The target is bacterial cystathionine beta-lyase: MNVLSMHALIGAYSSDGRVWMEELKKVLESNINLVYSFFQNEVQGVSLRKPEGTYVVVPNFENWCKVHGRTFDELLRSGVEVGVLWRDGRQFHIPYGIRLALGLPTQKLEEVLHRLKQYVL

The starting nanobody, numbered sequentially rather than by an antibody scheme: QVQLQESGGGLVQAGGSLRLSCAASGSSVEDYAVGWYRQAPGKQRELVAVIFQEIKLYADSVKGRFTISRDNAKNTVYLQMDSLRPEDTAVYYCNARDLFDEDADYWGQGTQVTVSS

Modelled complex:
Amino acid sequence: MNVLSMHALIGAYSSDGRVWMEELKKVLESNINLVYSFFQNEVQGVSLRKPEGTYVVVPNFENWCKVHGRTFDELLRSGVEVGVLWRDGRQFHIPYGIRLALGLPTQKLEEVLHRLKQYVL
Amino acid sequence: QVQLQESGGGLVQAGGSLRLSCAASGSSVEDYAVGWYRQAPGKQRELVAVIFQEIKLYADSVKGRFTISRDNAKNTVYLQMDSLRPEDTAVYYCNARDLFDEDADYWGQGTQVTVSS
């Protein structure tokens, strides 16, 4: 893909930023689907509802922690130690939930999920 | 319902630097795509940079010279402007936009940046 052509198009048609916002939305929607598929197909013991109309994904690890004999705090730290940007869901009144950061390039998210599968989950 | 207040504009010589701030209240900036726009007299308003979480996008005219960033603790988005040129002279506006609610589109009042040659 010609990156220069995309920037020129965005500059020409984005006086209010709407074209840039649509590209951002496409990335976030792709990332949501990727994370949902990951927790449905590659990890056991994690429940996740696919969000509607939001970019927020908060998988619940209650069963995972029980099955693996790990505390929630141990899980949180293990993700951070391998460079995963995720946040304690208790701040959002979701015990055992961890909010995943989805606002990153999809390729970087794939690396994040690979690290989670390899080293954490 | 977010309210935005820009600051940090002023007069600077070509080659100099300024840092613009967009302080938000009412909602967390983390939840919005926050953009900087600029409008010079007689020209259309143009997007300069936008940030959403770790995604940052820049207009080609400012790539390598401007940096957008966010401080969640201060609920503030910054535009660091280095190597300023007279062509950067404009009123700079902050915009916060909810990606999934087109009615949630909020603007600040703008801050003037003037770059003298």
């Amino acid at each position: 893909m010609n990156v220069l052509s995309m920037h020129a198009l965005i500059g020409a048609y984005s006086s209010d930023g709407r074209v840039w916002m649509e590209e951002l939305k496409k990335v976030l929607e792709s990332n949501i689907n990727l994370v949902y598929s990951f927790f449905q197909n590659e990890v056991q013991g994690v429940s996740l509802r696919k969000p509607e109309g939001t970019y927020v994904v908060v998988p619940n690890f209650e069963n995972w922690c029980k099955v693996h004999g790990r505390t929630f705090d141990e899980l949180l730290r293990s993700g951070v130690e391998v460079g995963v940007l995720w946040r304690d869901g208790r701040q959002f009144h979701i015990p055992y939930g961890i909010r995943l950061a989805l606002g990153l390039p999809t390729q970087k998210l794939e690396e994040v999920l690979h690290r989670l599968k390899q080293y954490v989950l | 319902q977010v309210q935005l207040q820009e600051s940090g504009g002023g007069l600077v010589q070509a080659g100099g630097s300024l840092r613009l701030s967009c302080a938000a209240s009412g909602s967390s900036v983390e939840d919005y795509a926050v953009g900087w726009y600029r409008q010079a007299p007689g020209k259309q308003r143009e997007l300069v940079a936008v940030i959403f979480q770790e995604i940052k996008l820049y207009a080609d005219s400012v790539k390598g010279r401007f940096t957008i960033s966010r401080d969640n603790a201060k609920n503030t988005v910054y535009l660091q402007m280095d190597s300023l040129r007279p062509e950067d002279t404009a009123v700079y506006y902050c915009n916060a936009r909810d990606l999934f609610d087109e009615d949630a589109d909020y603007w600040g009042q703008g801050t003037q940046v003037t770059v003298s040659s």

All structures and binding effects here are computed predictions, with no laboratory measurement behind them.

Bearing glutamate in place of Gln53 and asparagine in place of Phe100, the binder is predicted to bind about as strongly as the starting design, which remains the incumbent. In CDR2, Glu53 keeps the hydrogen bonds to the backbone of target Leu102 and Gly103. In CDR3, Phe100 lay against target Gly53, Thr54 and Tyr55, whereas Asn100 touches Thr54 and hydrogen-bonds to the Tyr55 backbone, perhaps an even trade.

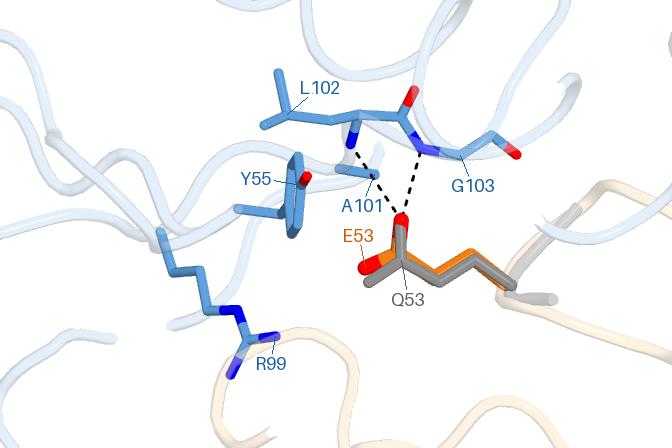
Glutamate in place of Gln53, old side chain gray and new orange, with target residues including Ala101, Leu102 and Gly103 in blue. Throughout, dashed lines are the polar contacts of just the one model drawn; only those that persist from model to model count as bonds in the text.

For tryptophan in place of Asp31, the model gives essentially unaltered binding. This CDR1 aspartate had no steady partner, while the indole lies against target Arg87, Arg99 and Ala101. The binder also shifts its pose, and the added contact brings no clear gain, so the substitution is dropped.

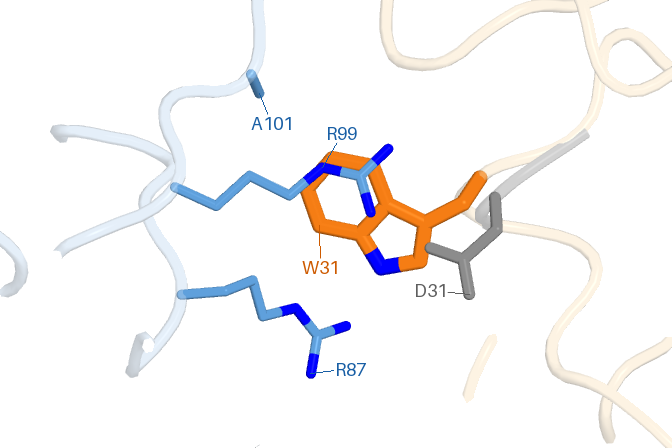
Tryptophan in place of Asp31, with target Arg87, Arg99 and Ala101.

Next is the mutant with arginine in place of Leu57, whose predicted binding is stronger than the incumbent's. Both CDR2 side chains rest on target Trp20, which binder Ile55 now reaches too. Arginine may suit this spot because it can lay a long chain and a positive charge against an aromatic ring. Arg57 is carried forward.

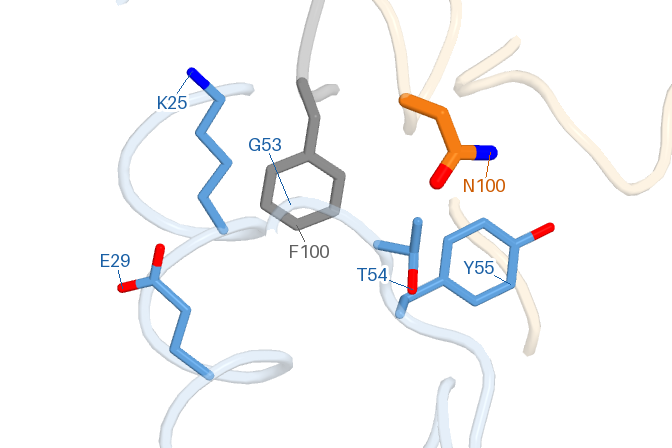
Asparagine in place of Phe100, overlaid on the earlier pose near target Gly53, Thr54 and Tyr55.

That ordering needs a correction: one mutant comes just before the arginine and is still compared with the starting design. It has isoleucine in place of Phe52 and asparagine in place of Phe100, and its predicted binding is weaker. Phe52, in CDR2, sat against target Leu24, Leu28 and Gly103, but the mutant cannot be placed reliably, so its contacts are unknown. Asn100 was tolerated alongside Glu53, which casts suspicion on losing the ring at 52. Neither substitution is kept, and the incumbent from here on is the Arg57 mutant.

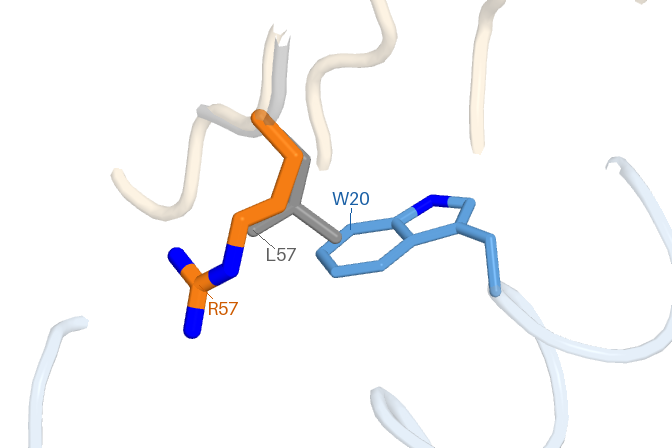
Arginine in place of Leu57, with target Trp20.

What methionine in place of Val50 and aspartate in place of Phe100 produce is tighter predicted binding. In CDR2, Val50 touched only target Trp20, and the longer methionine also reaches Leu24. Asp100 exchanges the ring's broad contact for a touch on target Thr54 and a hydrogen bond to the Tyr55 backbone, while binder Asp31 gains a salt bridge to target Arg87. The credit cannot be divided, and both substitutions join the incumbent.

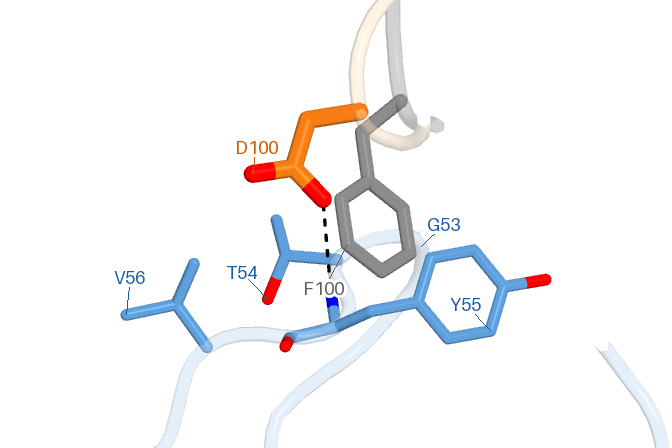
Aspartate in place of Phe100, with target Gly53, Thr54, Tyr55 and Val56.

With tyrosine in place of Phe52 and leucine in place of Arg57, the modelled association is weaker than the incumbent's. Tyrosine keeps the same neighbours but brings a hydroxyl to a greasy patch. Leu57 still touches target Trp20, yet cannot make the salt bridge to target Glu23 that Arg57 shows in the current incumbent. Either change could contribute, and the second undoes an earlier gain.

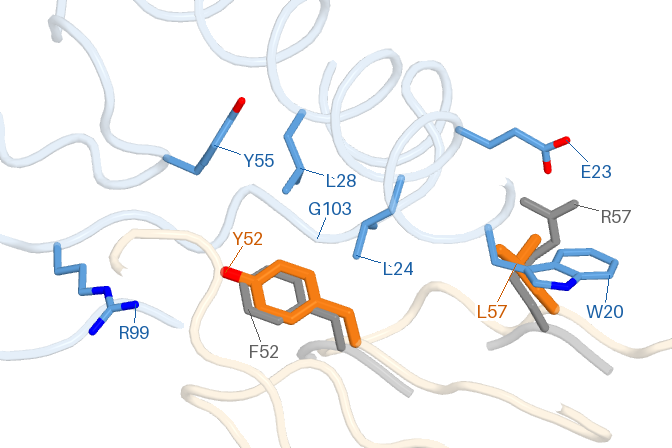
Tyrosine in place of Phe52 and leucine in place of Arg57, with target Trp20, Glu23, Leu24 and Leu28.

Carrying leucine in place of Phe52 and arginine in place of Glu54, the binder is expected to bind less strongly. Leu52 stays on the target helix bearing Leu24 and Leu28 but loses Gly103. In CDR2, Arg54 keeps the main-chain hydrogen bond to target Gly103 while giving up the Leu104 contact and the Lys108 salt bridge, as might follow from reversing the charge. Some CDR1 and CDR3 contacts go too.

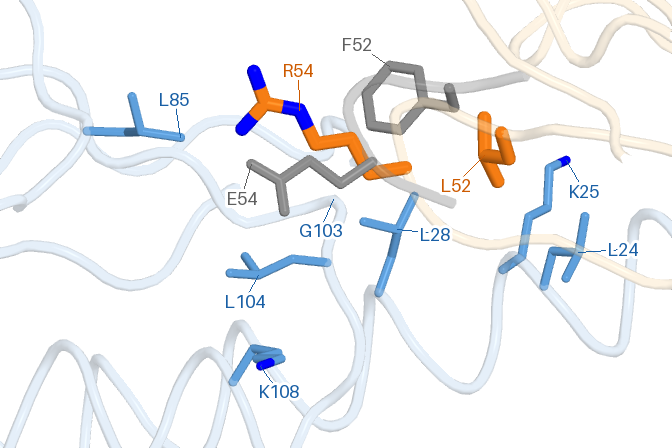
Leucine in place of Phe52 and arginine in place of Glu54, with target Leu24, Leu28, Gly103 and Lys108.

The prediction for tyrosine in place of Gln53 and valine in place of Ile55 is impaired binding. Tyr53 lies against target Ala101 and Gly103 without glutamine's hydrogen bonds to the backbone, and the shorter Val55 keeps target Leu24 and Leu104 but loses Gly103. Binder Asp31 also loses its salt bridges to target Arg87 and Arg99. A looser CDR2 grip on the Gly103 loop is a plausible cause.

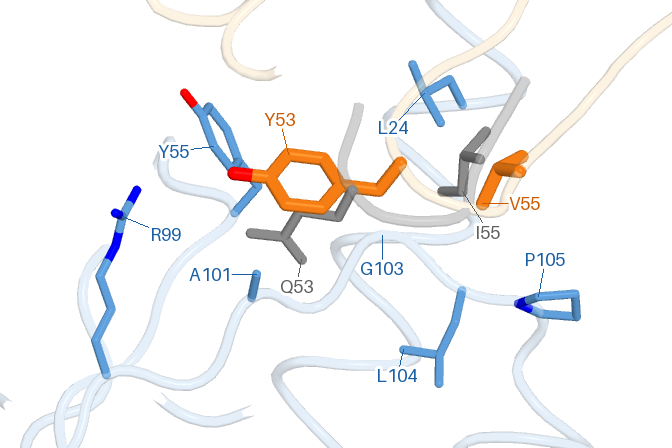
Tyrosine in place of Gln53 and valine in place of Ile55, with target Leu24, Ala101, Gly103 and Leu104.

The mutant with serine in place of Gln53 and threonine in place of Arg57 comes next, and its computed binding is weaker than the incumbent's. Serine hydrogen-bonds to target Gly103 but no longer to Leu102, and threonine touches Trp20 without pairing with Glu23. Both shorter residues give up a polar link, which may explain the decline.

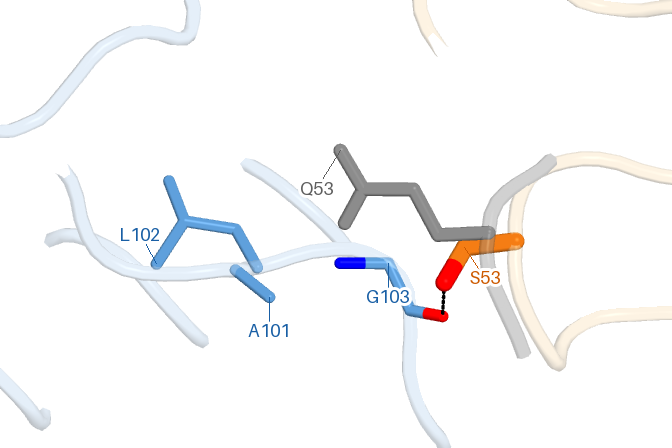
Serine in place of Gln53, with target Ala101, Leu102 and Gly103.

Histidine in place of Glu54 and phenylalanine in place of Leu99 yield weaker predicted binding. His54 picks up target Leu85 but forfeits the Lys108 salt bridge. In CDR3, Phe99 adds target Leu28 to leucine's contacts with Met21, Leu24, Lys25 and Tyr55, while neighbouring binder Asp100 loses its hydrogen bond. The extra packing apparently does not cover the losses.

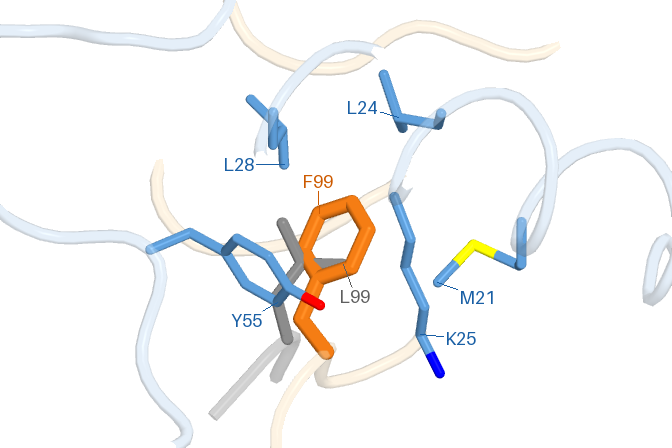
Phenylalanine in place of Leu99, with target Met21, Leu24, Lys25, Leu28 and Tyr55.

In the mutant with glycine in place of Met50 and phenylalanine in place of Ile55, modelled binding is about as strong as in the incumbent. Glycine gives up target Leu24 and only grazes Trp20, whereas Phe55 extends to target Val27 and Pro105. One change may offset the other, and neither is kept.

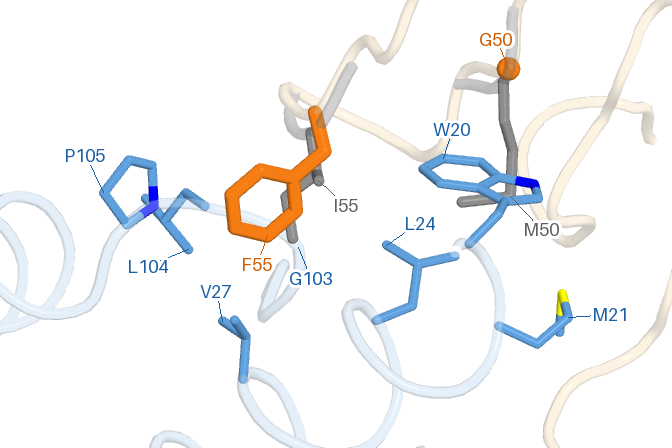
Glycine in place of Met50 and phenylalanine in place of Ile55, with target Trp20, Leu24, Val27 and Pro105.

Bearing lysine in place of Arg57, the binder has roughly unchanged predicted affinity. Lysine reproduces both the contact with target Trp20 and the salt bridge to Glu23, suggesting that a long, positive side chain is what matters here. Arginine stays.

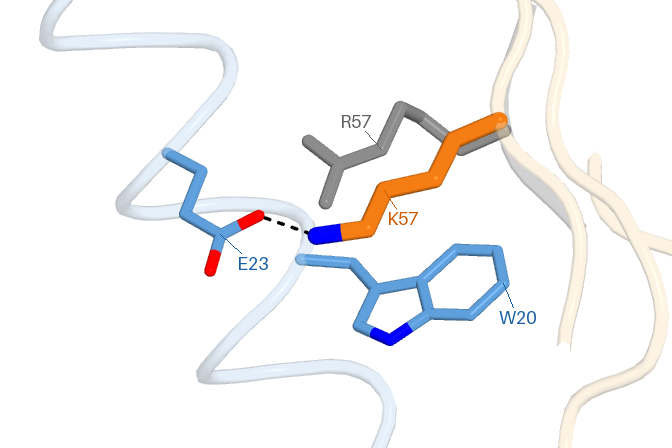
Lysine in place of Arg57, with target Trp20 and Glu23.

For leucine in place of Ile55 and serine in place of Asp100, the model returns much the same binding. Leu55 adds target Val27, Pro105 and a main-chain hydrogen bond with Gly103. Ser100 keeps target Thr54 but drops the bond to the Tyr55 backbone. Gain and loss may cancel, and the incumbent stands.

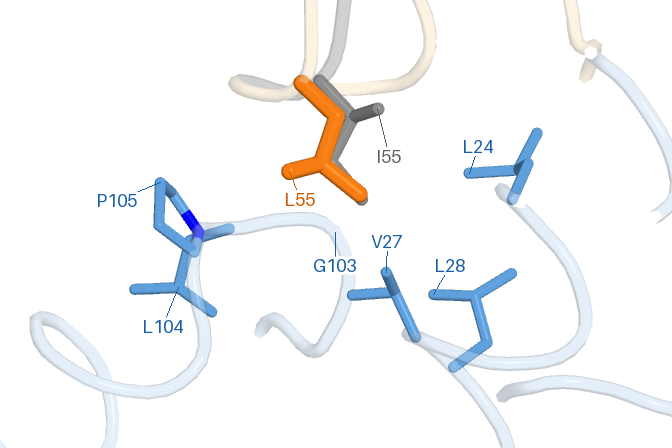
Leucine in place of Ile55, with target Leu24, Val27, Gly103, Leu104 and Pro105.

Turning to valine in place of Phe52 and leucine in place of Ala59, predicted binding is weaker than the incumbent's. Valine retains target Leu24 but falls short of Leu28 and Gly103, and binder Gln53 loses its hydrogen bond to Gly103. At the far end of CDR2, Ala59 sat against target Trp20, which leucine hardly meets. The result again fits a need for phenylalanine at 52 without isolating it.

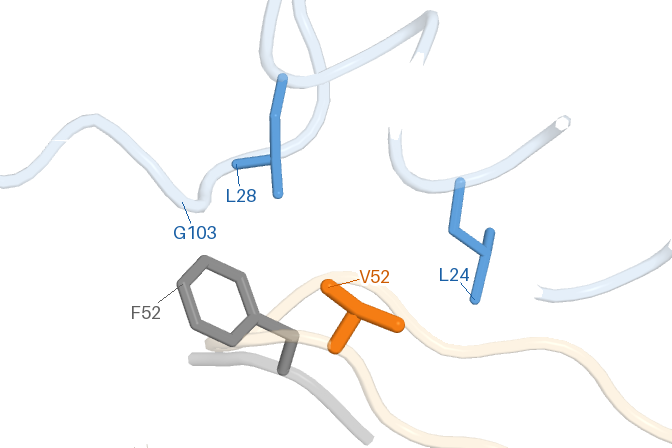
Valine in place of Phe52, with target Leu24, Leu28 and Gly103.

What glutamine in place of Glu30 and isoleucine in place of Glu54 produce is essentially unaltered computed binding, so neither is adopted. Position 30, in CDR1, only brushes target Arg87 either way. Ile54 loses the salt bridge to target Lys108 but keeps Gly103 and Leu104 and adds Leu85, so hydrophobic contact may be able to replace that charge pair.

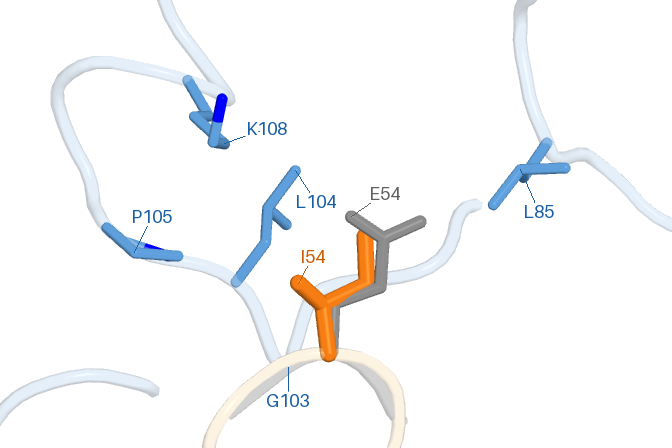
Isoleucine in place of Glu54, with target Leu85, Gly103, Leu104 and Lys108.

With tryptophan in place of Asp31 and valine in place of Ala33, the predicted association is stronger than the incumbent's. Trp31 trades salt bridges with target Arg87 and Arg99 for packing against both, along with Phe92, Leu100 and Ala101. Val33, also in CDR1, keeps target Met21 and adds Leu24. Tryptophan alone made little difference in the starting design, so the gain could come from valine, the pairing or the intervening substitutions. Both are kept.

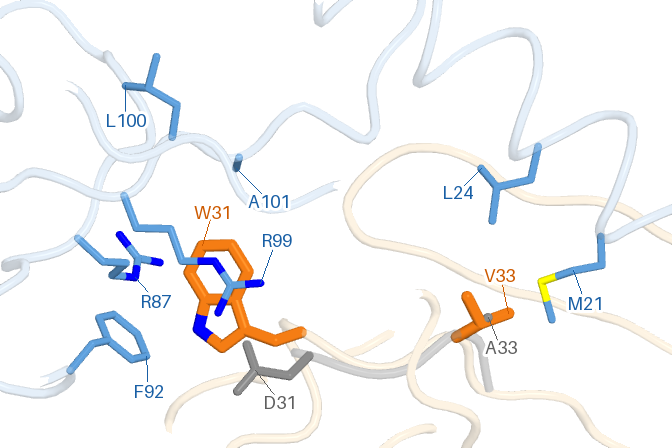
Tryptophan in place of Asp31 and valine in place of Ala33, with target Met21, Leu24, Arg87, Phe92 and Arg99.

The best design overall carries Trp31, Val33, Met50, Arg57 and Asp100. It is predicted to bind far better than the start, with moderate confidence in the modelled interface.

Its sequence is: QVQLQESGGGLVQAGGSLRLSCAASGSSVEWYVVGWYRQAPGKQRELVAMIFQEIKRYADSVKGRFTISRDNAKNTVYLQMDSLRPEDTAVYYCNARDLDDEDADYWGQGTQVTVSS

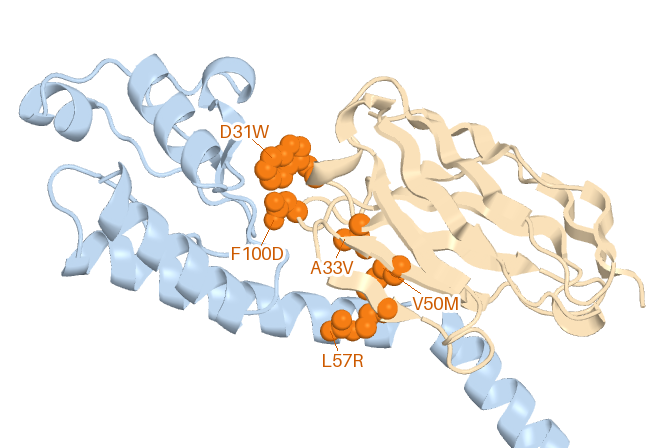
The whole complex, target pale blue and binder pale orange, with side chains that differ from the start as orange spheres.

The predictions favor a binder that covers the target's hydrophobic helix face at Trp20, Met21, Leu24 and Leu28 while hydrogen-bonding to the loop around Gly103. CDR2 carries most of this, with phenylalanine at 52, glutamine or glutamate at 53, a sizeable hydrophobic residue at 55, and arginine or lysine at 57 to meet target Trp20 and Glu23. Binder position 54 accepts glutamate or isoleucine. Around that core, the models favor binder Met50 with Asp100 and Trp31 with Val33, each supported as a pair, with Leu99 retained against the helix.

The changes to avoid, all inferred from double mutants, are replacing binder Phe52, putting tyrosine or serine at 53, putting arginine or histidine at 54, and removing the positive charge at 57. Extra contact alone does not reliably improve predicted binding, particularly when nearby hydrogen bonds are lost.